The binder covered a mostly helical surface on the core-binding (CB) domain-containing protein from Eubacteriales, where aromatic and aliphatic side chains sat among polar and charged ones. All the complexes described here were modelled, so both structures and binding outcomes are predictions rather than measurements.

Target sequence: MRVETVTTPDGKTRYMLVGSDSEPVLPVMRFIKFKDNSGAARNSLRAYCQHLKLFFEFLEQEELDYRKINIDDMADFMRWLQNPTGI

Starting minibinder, 93 residues: DERRRFRDLFERLLDYVAEIAADRGDEEVARALRRVRRELSRLDVDRLSPDELDAFLAERERRFVRLVRRRGSRIYRRIIRAIFAMMAFQAIL

Predicted starting complex, target first:
């Protein structure tokens, strides 16, 4: 996955999470839109996009559904964040 | 519906991260995480609008980011920010 920078027609910088299939990760984009509409700063939108990229990469690797995660999955996620095992 | 389930998950997660902070001797961060956990357990998540729940989480995240910056740990900052991003995402969707 990658975070892409986009420029809106009125010159604003915004961010999009794109999957390996080059399609937007729609649940994340709905959340980012919610945060944007709530007045979140640009740097906050970028940070959310970047950290949710990590979360969705973990979900994809472990074949997990974000709606069904449990505490053991979250412990694994935290360990994954610390562990550069992807060679 | 799913809000209560995710709140229970977030309480456990906050406890887990507080124990990590305490194990590293970072008692200020550990206490702050336990405070958020207590505030979350008292919150009636079914009565809040999505905007109100988001504001609750965003305020606590900002406070923690400032606190963790004083400690200088990049792993700590990454974990805290990822957890709050995930909690906000789950709470809204």
């Amino acid at each position: 996955m990658r975070v892409e920078t986009v420029t809106t027609p009125d010159g604003k910088t915004r961010y999009m999470l794109v999957g390996s299939d080059s399609e937007p990760v729609l649940p994340v984009m709905r959340f980012i839109k919610f945060k944007d509409n709530s007045g979140a700063a640009r740097n906050s939108l970028r940070a959310y996009c970047q950290h949710l990229k990590l979360f969705f990469e973990f979900l994809e690797q472990e074949e997990l559904d974000y709606r069904k995660i449990n505490i053991d999955d979250m412990a694994d996620f935290m360990r994954w964040l610390q562990n550069p095992t992807g060679i | 519906d799913e809000r209560r389930r995710f709140r229970d998950l977030f309480e456990r997660l906050l406890d887990y991260v507080a124990e990590i902070a305490a194990d590293r001797g970072d008692e200020e961060v550990a206490r702050a995480l336990r405070r958020v956990r207590r505030e979350l357990s008292r919150l009636d998540v079914d009565r809040l609008s999505p905007d109100e729940l988001d504001a609750f989480l965003a305020e606590r995240e900002r406070r923690f980011v400032r606190l963790v910056r004083r400690r200088g740990s990049r792993i700590y900052r990454r974990i805290i920010r990822a957890i709050f991003a995930m909690m906000a995402f789950q709470a809204i969707l």

Binder helix 4 ran across the site from target Q82 to target F31. Helix 1 lay along the target's I69 to M78 stretch, and helix 3 met target F34, K35 and Y48. Each candidate was made by substitutions in the best binder so far, which I'll call the template.

### Candidate 1

Versus the starting template, R to Q at position 12, L to V at 13, A to S at 88 and I to F at 92 gave about equal predicted binding. F92 added target R30 to the F31 and F34 contacts of isoleucine, while the shorter V13 kept target M74 but lost I71 and M78. Q12 and S88 retained their partners. Gains and losses may have cancelled, and the template stayed.

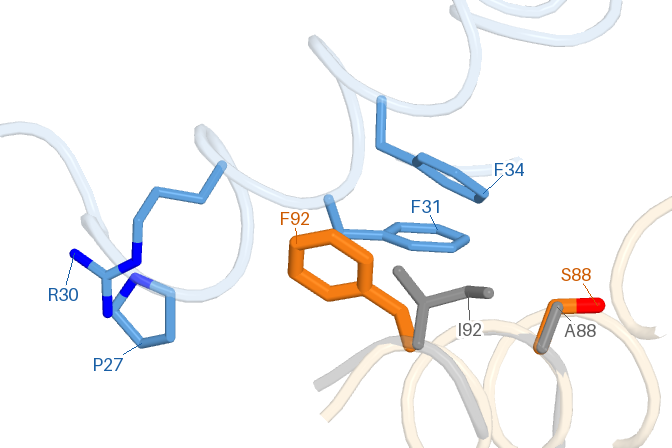
I to F at position 92 and A to S at 88 near target R30, F31 and F34, with old side chains gray, new ones orange and target residues blue. The close-ups each come from a single predicted structure, whose polar contacts are dashed; the text counts only contacts that most of the models share.

### Candidate 2

With L to V at position 13, V to T at 17, R to K at 78 and A to I at 85, the modelled binder appeared to bind about as tightly. The larger I85 reached target H51, possibly offsetting losses elsewhere: V13 and T17 largely gave up target M78, and K78 lacked arginine's hydrogen bond to the target L81 backbone. None was kept.

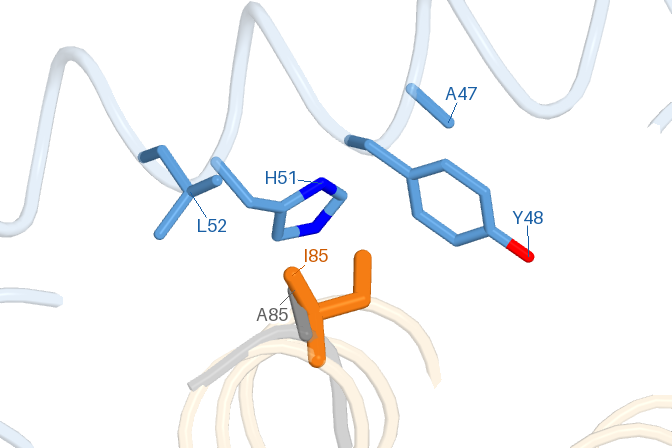
A to I at position 85 beside target Y48, H51 and L52.

### Candidate 3

The call for D to N at position 51 was that predicted binding stayed roughly flat. Aspartate had only grazed target F34 and S38, whereas the neutral asparagine rested against F34. That small gain apparently counted for little, and the template was retained.

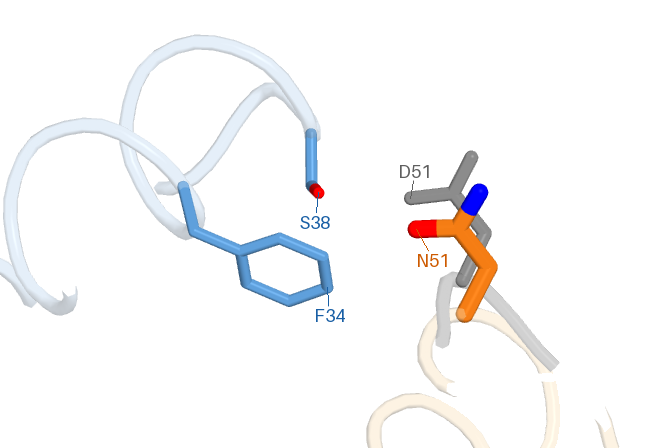
D to N at position 51 with target F34 and S38.

### Candidate 4

As a result of R to Q at position 12 and I to M at 92, a great deal of predicted affinity was gained. Q12 still met target I71, and M92 still met target F31 and F34, while binder L93 shifted from target P27 to Y66. Flexible methionine may have fitted the aromatic rings better than branched isoleucine, but the contacts hardly explained so large a gain, and neither substitution was tested alone. Both entered the template.

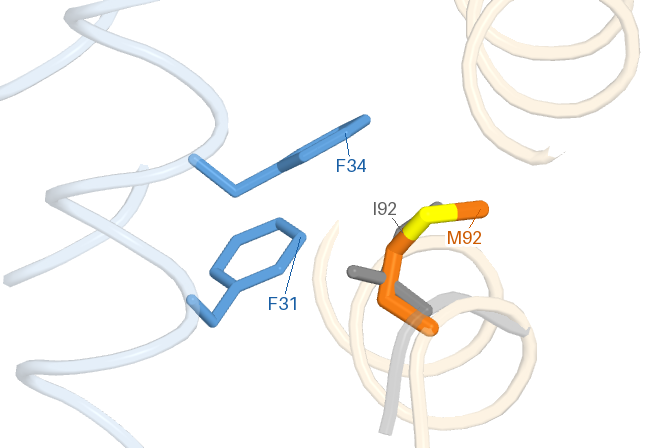
I to M at position 92 against target F31 and F34.

### Candidate 5

Grafting Y to F at position 16 and D to Q at 54 onto the template left its computed grip essentially unchanged. F16 touched target M78 as well as A75. Q54 replaced the salt bridge to target K35 with a hydrogen bond, so that lysine still had a polar partner. Neither was carried forward.

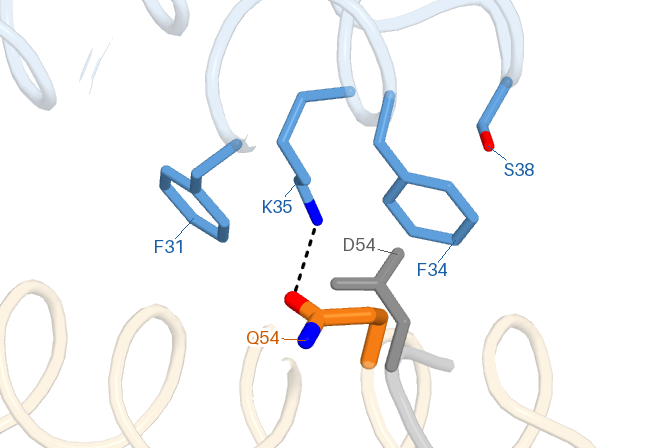
D to Q at position 54 near target F34 and K35.

### Candidate 6

The variant with I to V at position 83 lost predicted binding strength against the template. Both side chains contacted target M78, but valine is a carbon shorter and probably filled the space beside it less fully. Isoleucine stayed.

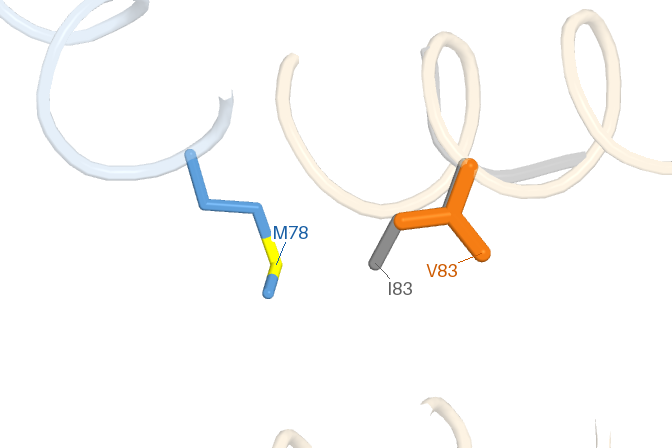
I to V at position 83 next to target M78.

### Candidate 7

Compared with the template, Q to N at position 12 plus R to Q at 78 was predicted to bind far worse. R78 had lain against target L81 and hydrogen-bonded to its backbone, which Q78 scarcely reached. N12 kept target I71, although neighbouring binder L13 lost it. Shortening either side chain could have contributed, and both substitutions were dropped.

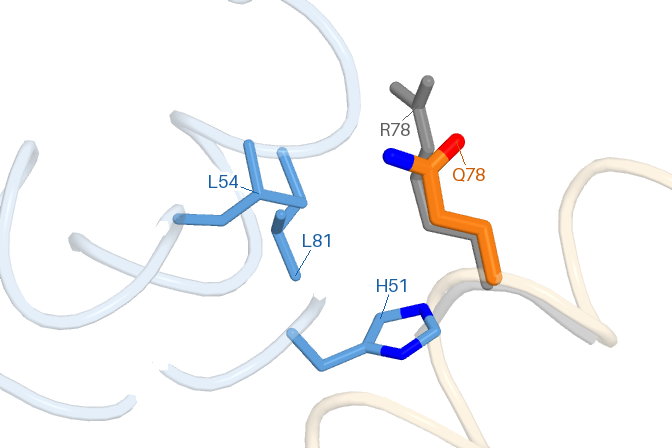
R to Q at position 78 with target H51, L54 and L81.

### Candidate 8

With R to Y at position 81, A to D at 88, F to Y at 89 and L to A at 93, the binder was expected to bind far less tightly. It could not be placed reliably, so its new contacts were unknown. In the template, A88 touched target F31, and F89 occupied a hydrophobic pocket including target V28, L52 and F56. Adding a charge and a hydroxyl there was plausibly costly. The set was discarded.

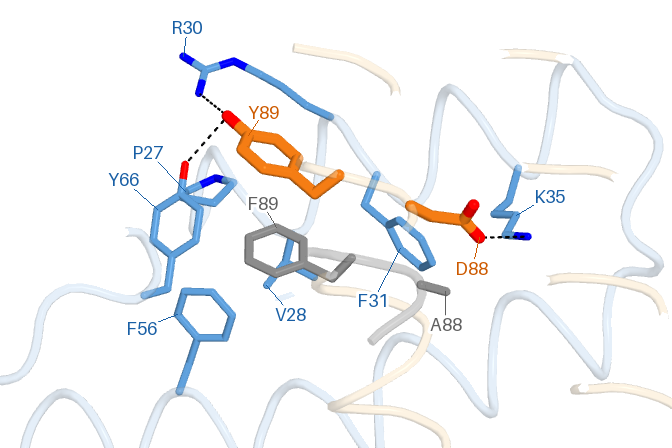
F to Y at position 89 and A to D at 88, with target V28, F31, F56 and Y66.

### Candidate 9

For M to V at position 86, the prediction was that binding went up. Valine preserved the contacts with target F55 and M74 and added F77, while binder A85 picked up target H51. A compact side chain with less flexibility to lose may have seated better in this hydrophobic patch. V86 joined the template.

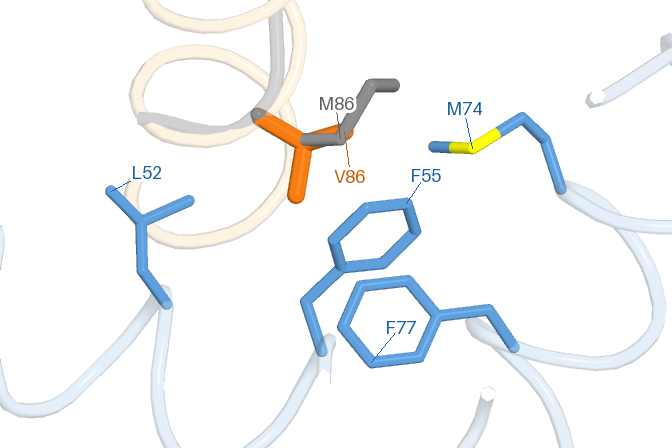
M to V at position 86 among target F55, M74 and F77.

### Candidate 10

Following L to M at position 9 and R to H at 81, much of the computed affinity was lost. M9 traded target I71 for I69, and H81 remained against target H51. Elsewhere, binder R5 lost its hydrogen bond to the target R67 backbone, and binder P50 and D51 let go of target F34 and S38. This suggested a wider disturbance that could not be pinned on either substitution. The template stood.

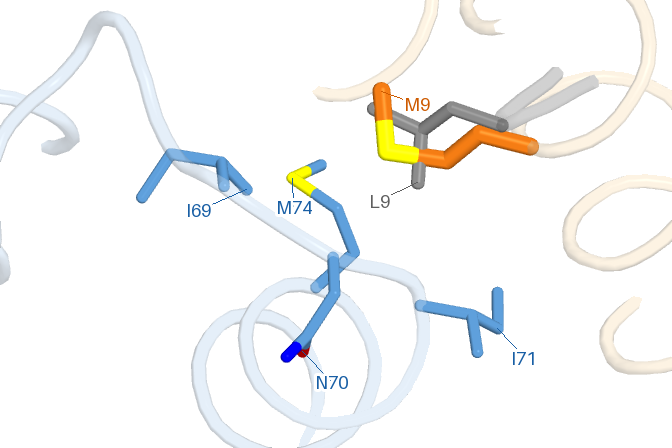
L to M at position 9 near target I69, N70 and I71.

### Candidate 11

Putting A to T at position 85 into the template left its predicted hold about the same. Threonine added contact with target L52 and a hydrogen bond to H51, but binder D51 and E61 lost their bonds to target S38 and Y48. The exchange seemed even, and alanine remained.

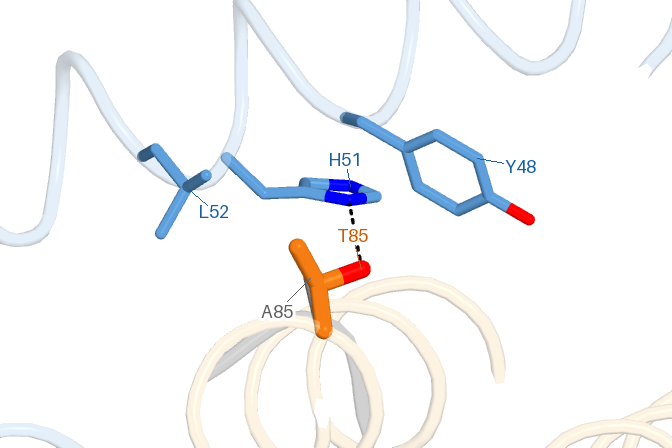
A to T at position 85 with target Y48, H51 and L52.

### Candidate 12

The variant carrying A to E at position 58, I to R at 75, I to L at 79 and A to I at 82 gained modelled binding strength over the template. Where A58 had lacked a steady partner, E58 formed a salt bridge with target K35. R75 hydrogen-bonded to target Q82, a polar residue that isoleucine had simply leaned on. L79 kept target M78 but left Q82, and the bulkier I82 reached target L81 in addition to H51 and F77.

Better polar pairing and fuller packing probably outweighed the losses, which included the contact of binder V86 with target F77. All four were carried forward, with their individual contributions unresolved.

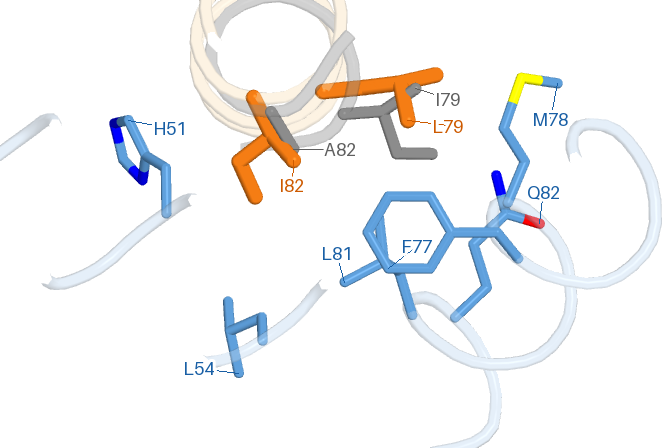
A to I at position 82 and I to L at 79 near target H51, F77, M78 and L81.

### Candidate 13

Against the new template, R to Y at position 75 was predicted to bind about equally well. Tyrosine also hydrogen-bonded to target Q82 and added packing against it, suggesting that a positive charge was not essential here. R75 was retained.

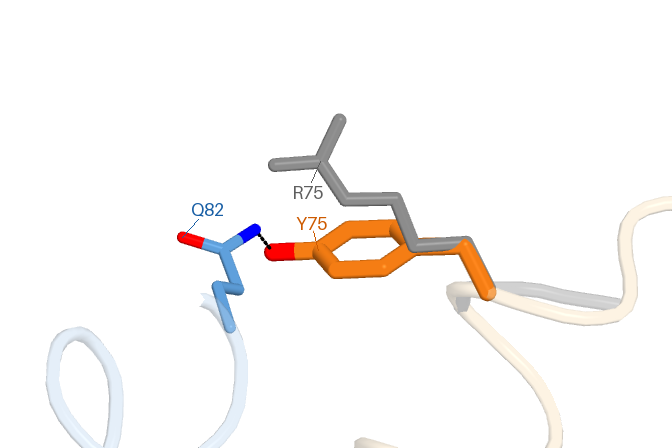
R to Y at position 75 beside target Q82.

### Candidate 14

With A to H at position 85, the modelled binder appeared to hold on about as tightly. Histidine reached target A47 and hydrogen-bonded to H51. As with threonine, the new bond brought no clear benefit, perhaps because polar groups must give up water to pair. The template kept alanine.

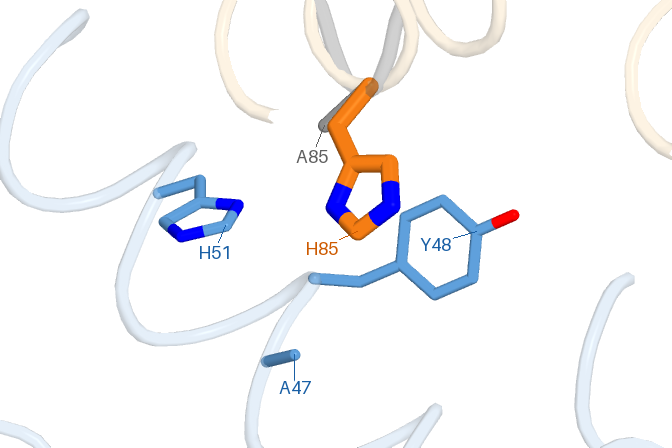
A to H at position 85 with target A47, Y48 and H51.

### Candidate 15

For R to K at position 5, D to L at 51, M to L at 92 and L to F at 93, predicted binding was down. K5 lost arginine's hydrogen bonds to the target backbone at R67 and I69. L51 exchanged a bond to target S38 for contact with F34, and L92 lost target F31. F93 spread over target R30, F31 and F34 and made a backbone hydrogen bond to Y66, but apparently could not compensate. None was adopted.

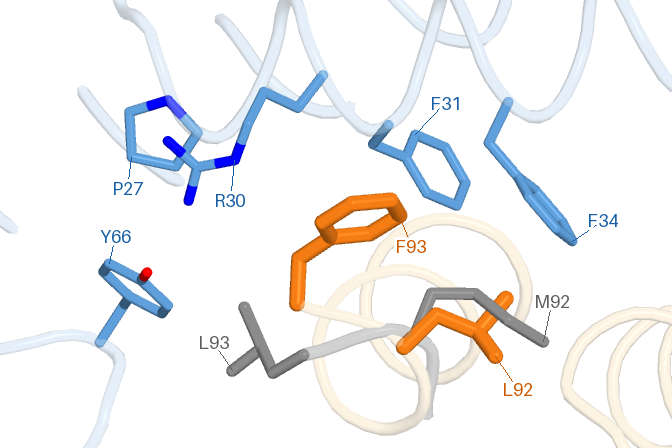
L to F at position 93 and M to L at 92 near target R30, F31, F34 and Y66.

### Candidate 16

As a result of Y to F at position 16, V to F at 17, D to T at 54 and F to Y at 89, expected affinity fell sharply. F16 lost target A75 and the hydrogen bond to R79, while F17 stayed on target M78. T54 reduced the salt bridge with target K35 to a hydrogen bond. Y89 lost target V28 and F55, consistent with a hydroxyl fitting poorly in that pocket, although the other substitutions could share the blame. The template was unchanged.

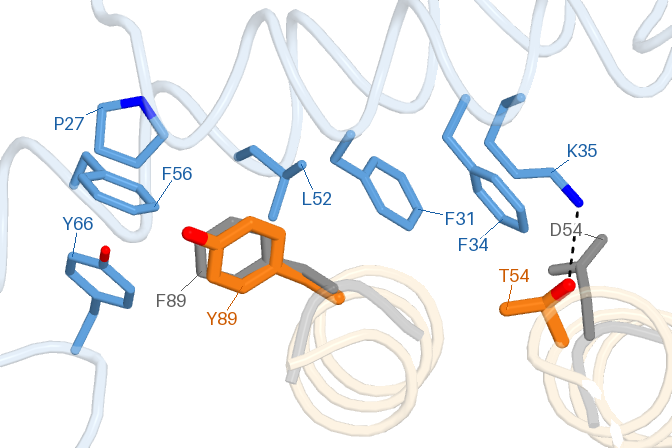
F to Y at position 89 and D to T at 54 with target F31, K35, L52 and F56.

### Candidate 17

Grafting F to I at position 89 and Q to G at 90 onto the template loosened its predicted grip. I89 no longer reached target P27, F55 or F56, suggesting an underfilled pocket. G90 lost target I69 and the hydrogen bond to the Y66 backbone, and glycine also tends to destabilize helices. Both were rejected.

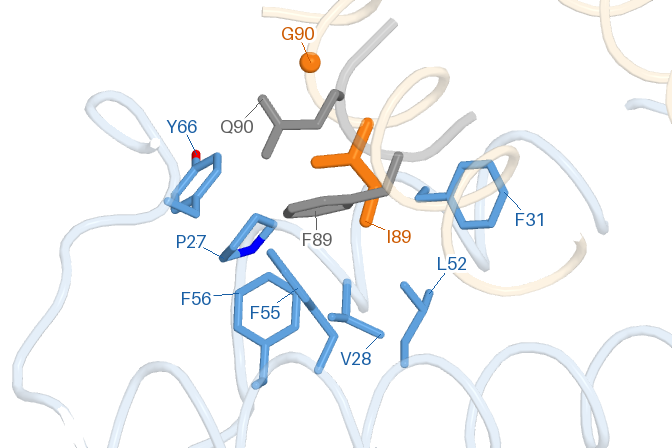
F to I at position 89 and Q to G at 90 among target P27, F55, F56 and Y66.

### Candidate 18

The variant with L to Q at position 9 and I to V at 20 made a weaker computed interaction than the template. L9 had rested on target I69 and N70, which the polar Q9 only brushed. V20 lost an already marginal contact with target M78. Reduced hydrophobic packing along helix 1 was a plausible cause, and neither was kept.

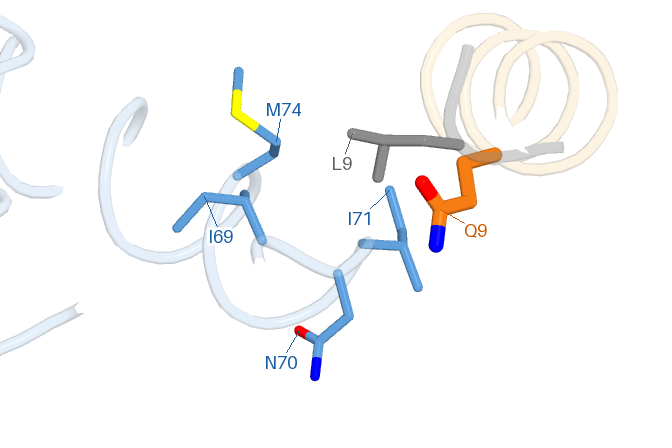
L to Q at position 9 beside target I69, N70 and I71.

### The resulting design

Candidate 12 was the best overall and was predicted to bind far better than the start. It carried Q12 and M92 from candidate 4, V86 from candidate 9, and its own E58, R75, L79 and I82.

Final sequence: DERRRFRDLFEQLLDYVAEIAADRGDEEVARALRRVRRELSRLDVDRLSPDELDAFLEERERRFVRLVRRRGSRRYRRLIRIIFAVMAFQAML

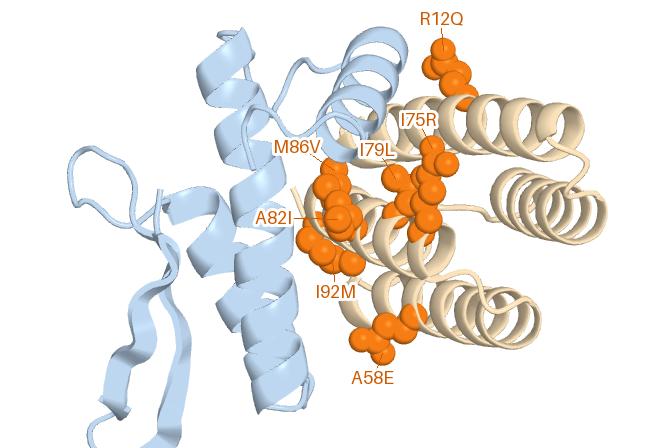
The final complex, with the target pale blue, the binder pale orange and side chains that differ from the start as orange spheres.

The predictions favored a closely fitted hydrophobic face on binder helix 4. That meant phenylalanine at 89 in the pocket around target V28, F55 and F56, valine over methionine at 86, and isoleucine over valine at 83. Binder L79, I82 and M92 extended that face, although each arrived alongside other substitutions. On helix 1, L9, L13, Y16 and V17 covered the target from I69 to M78.

Around this core, the favored design offered polar partners: binder R5 and Q90 for the target backbone, acidic D54 and E58 for target K35, and a hydrogen-bonding side chain at 75 for target Q82. Binder position 85 accepted larger residues without clear benefit.

The predictions argued against shortening binder I83. With less certainty, since these substitutions came in groups, they also disfavored replacing F89 or L9, shortening R5 or R78, and placing a charge at 88 or glycine at 90.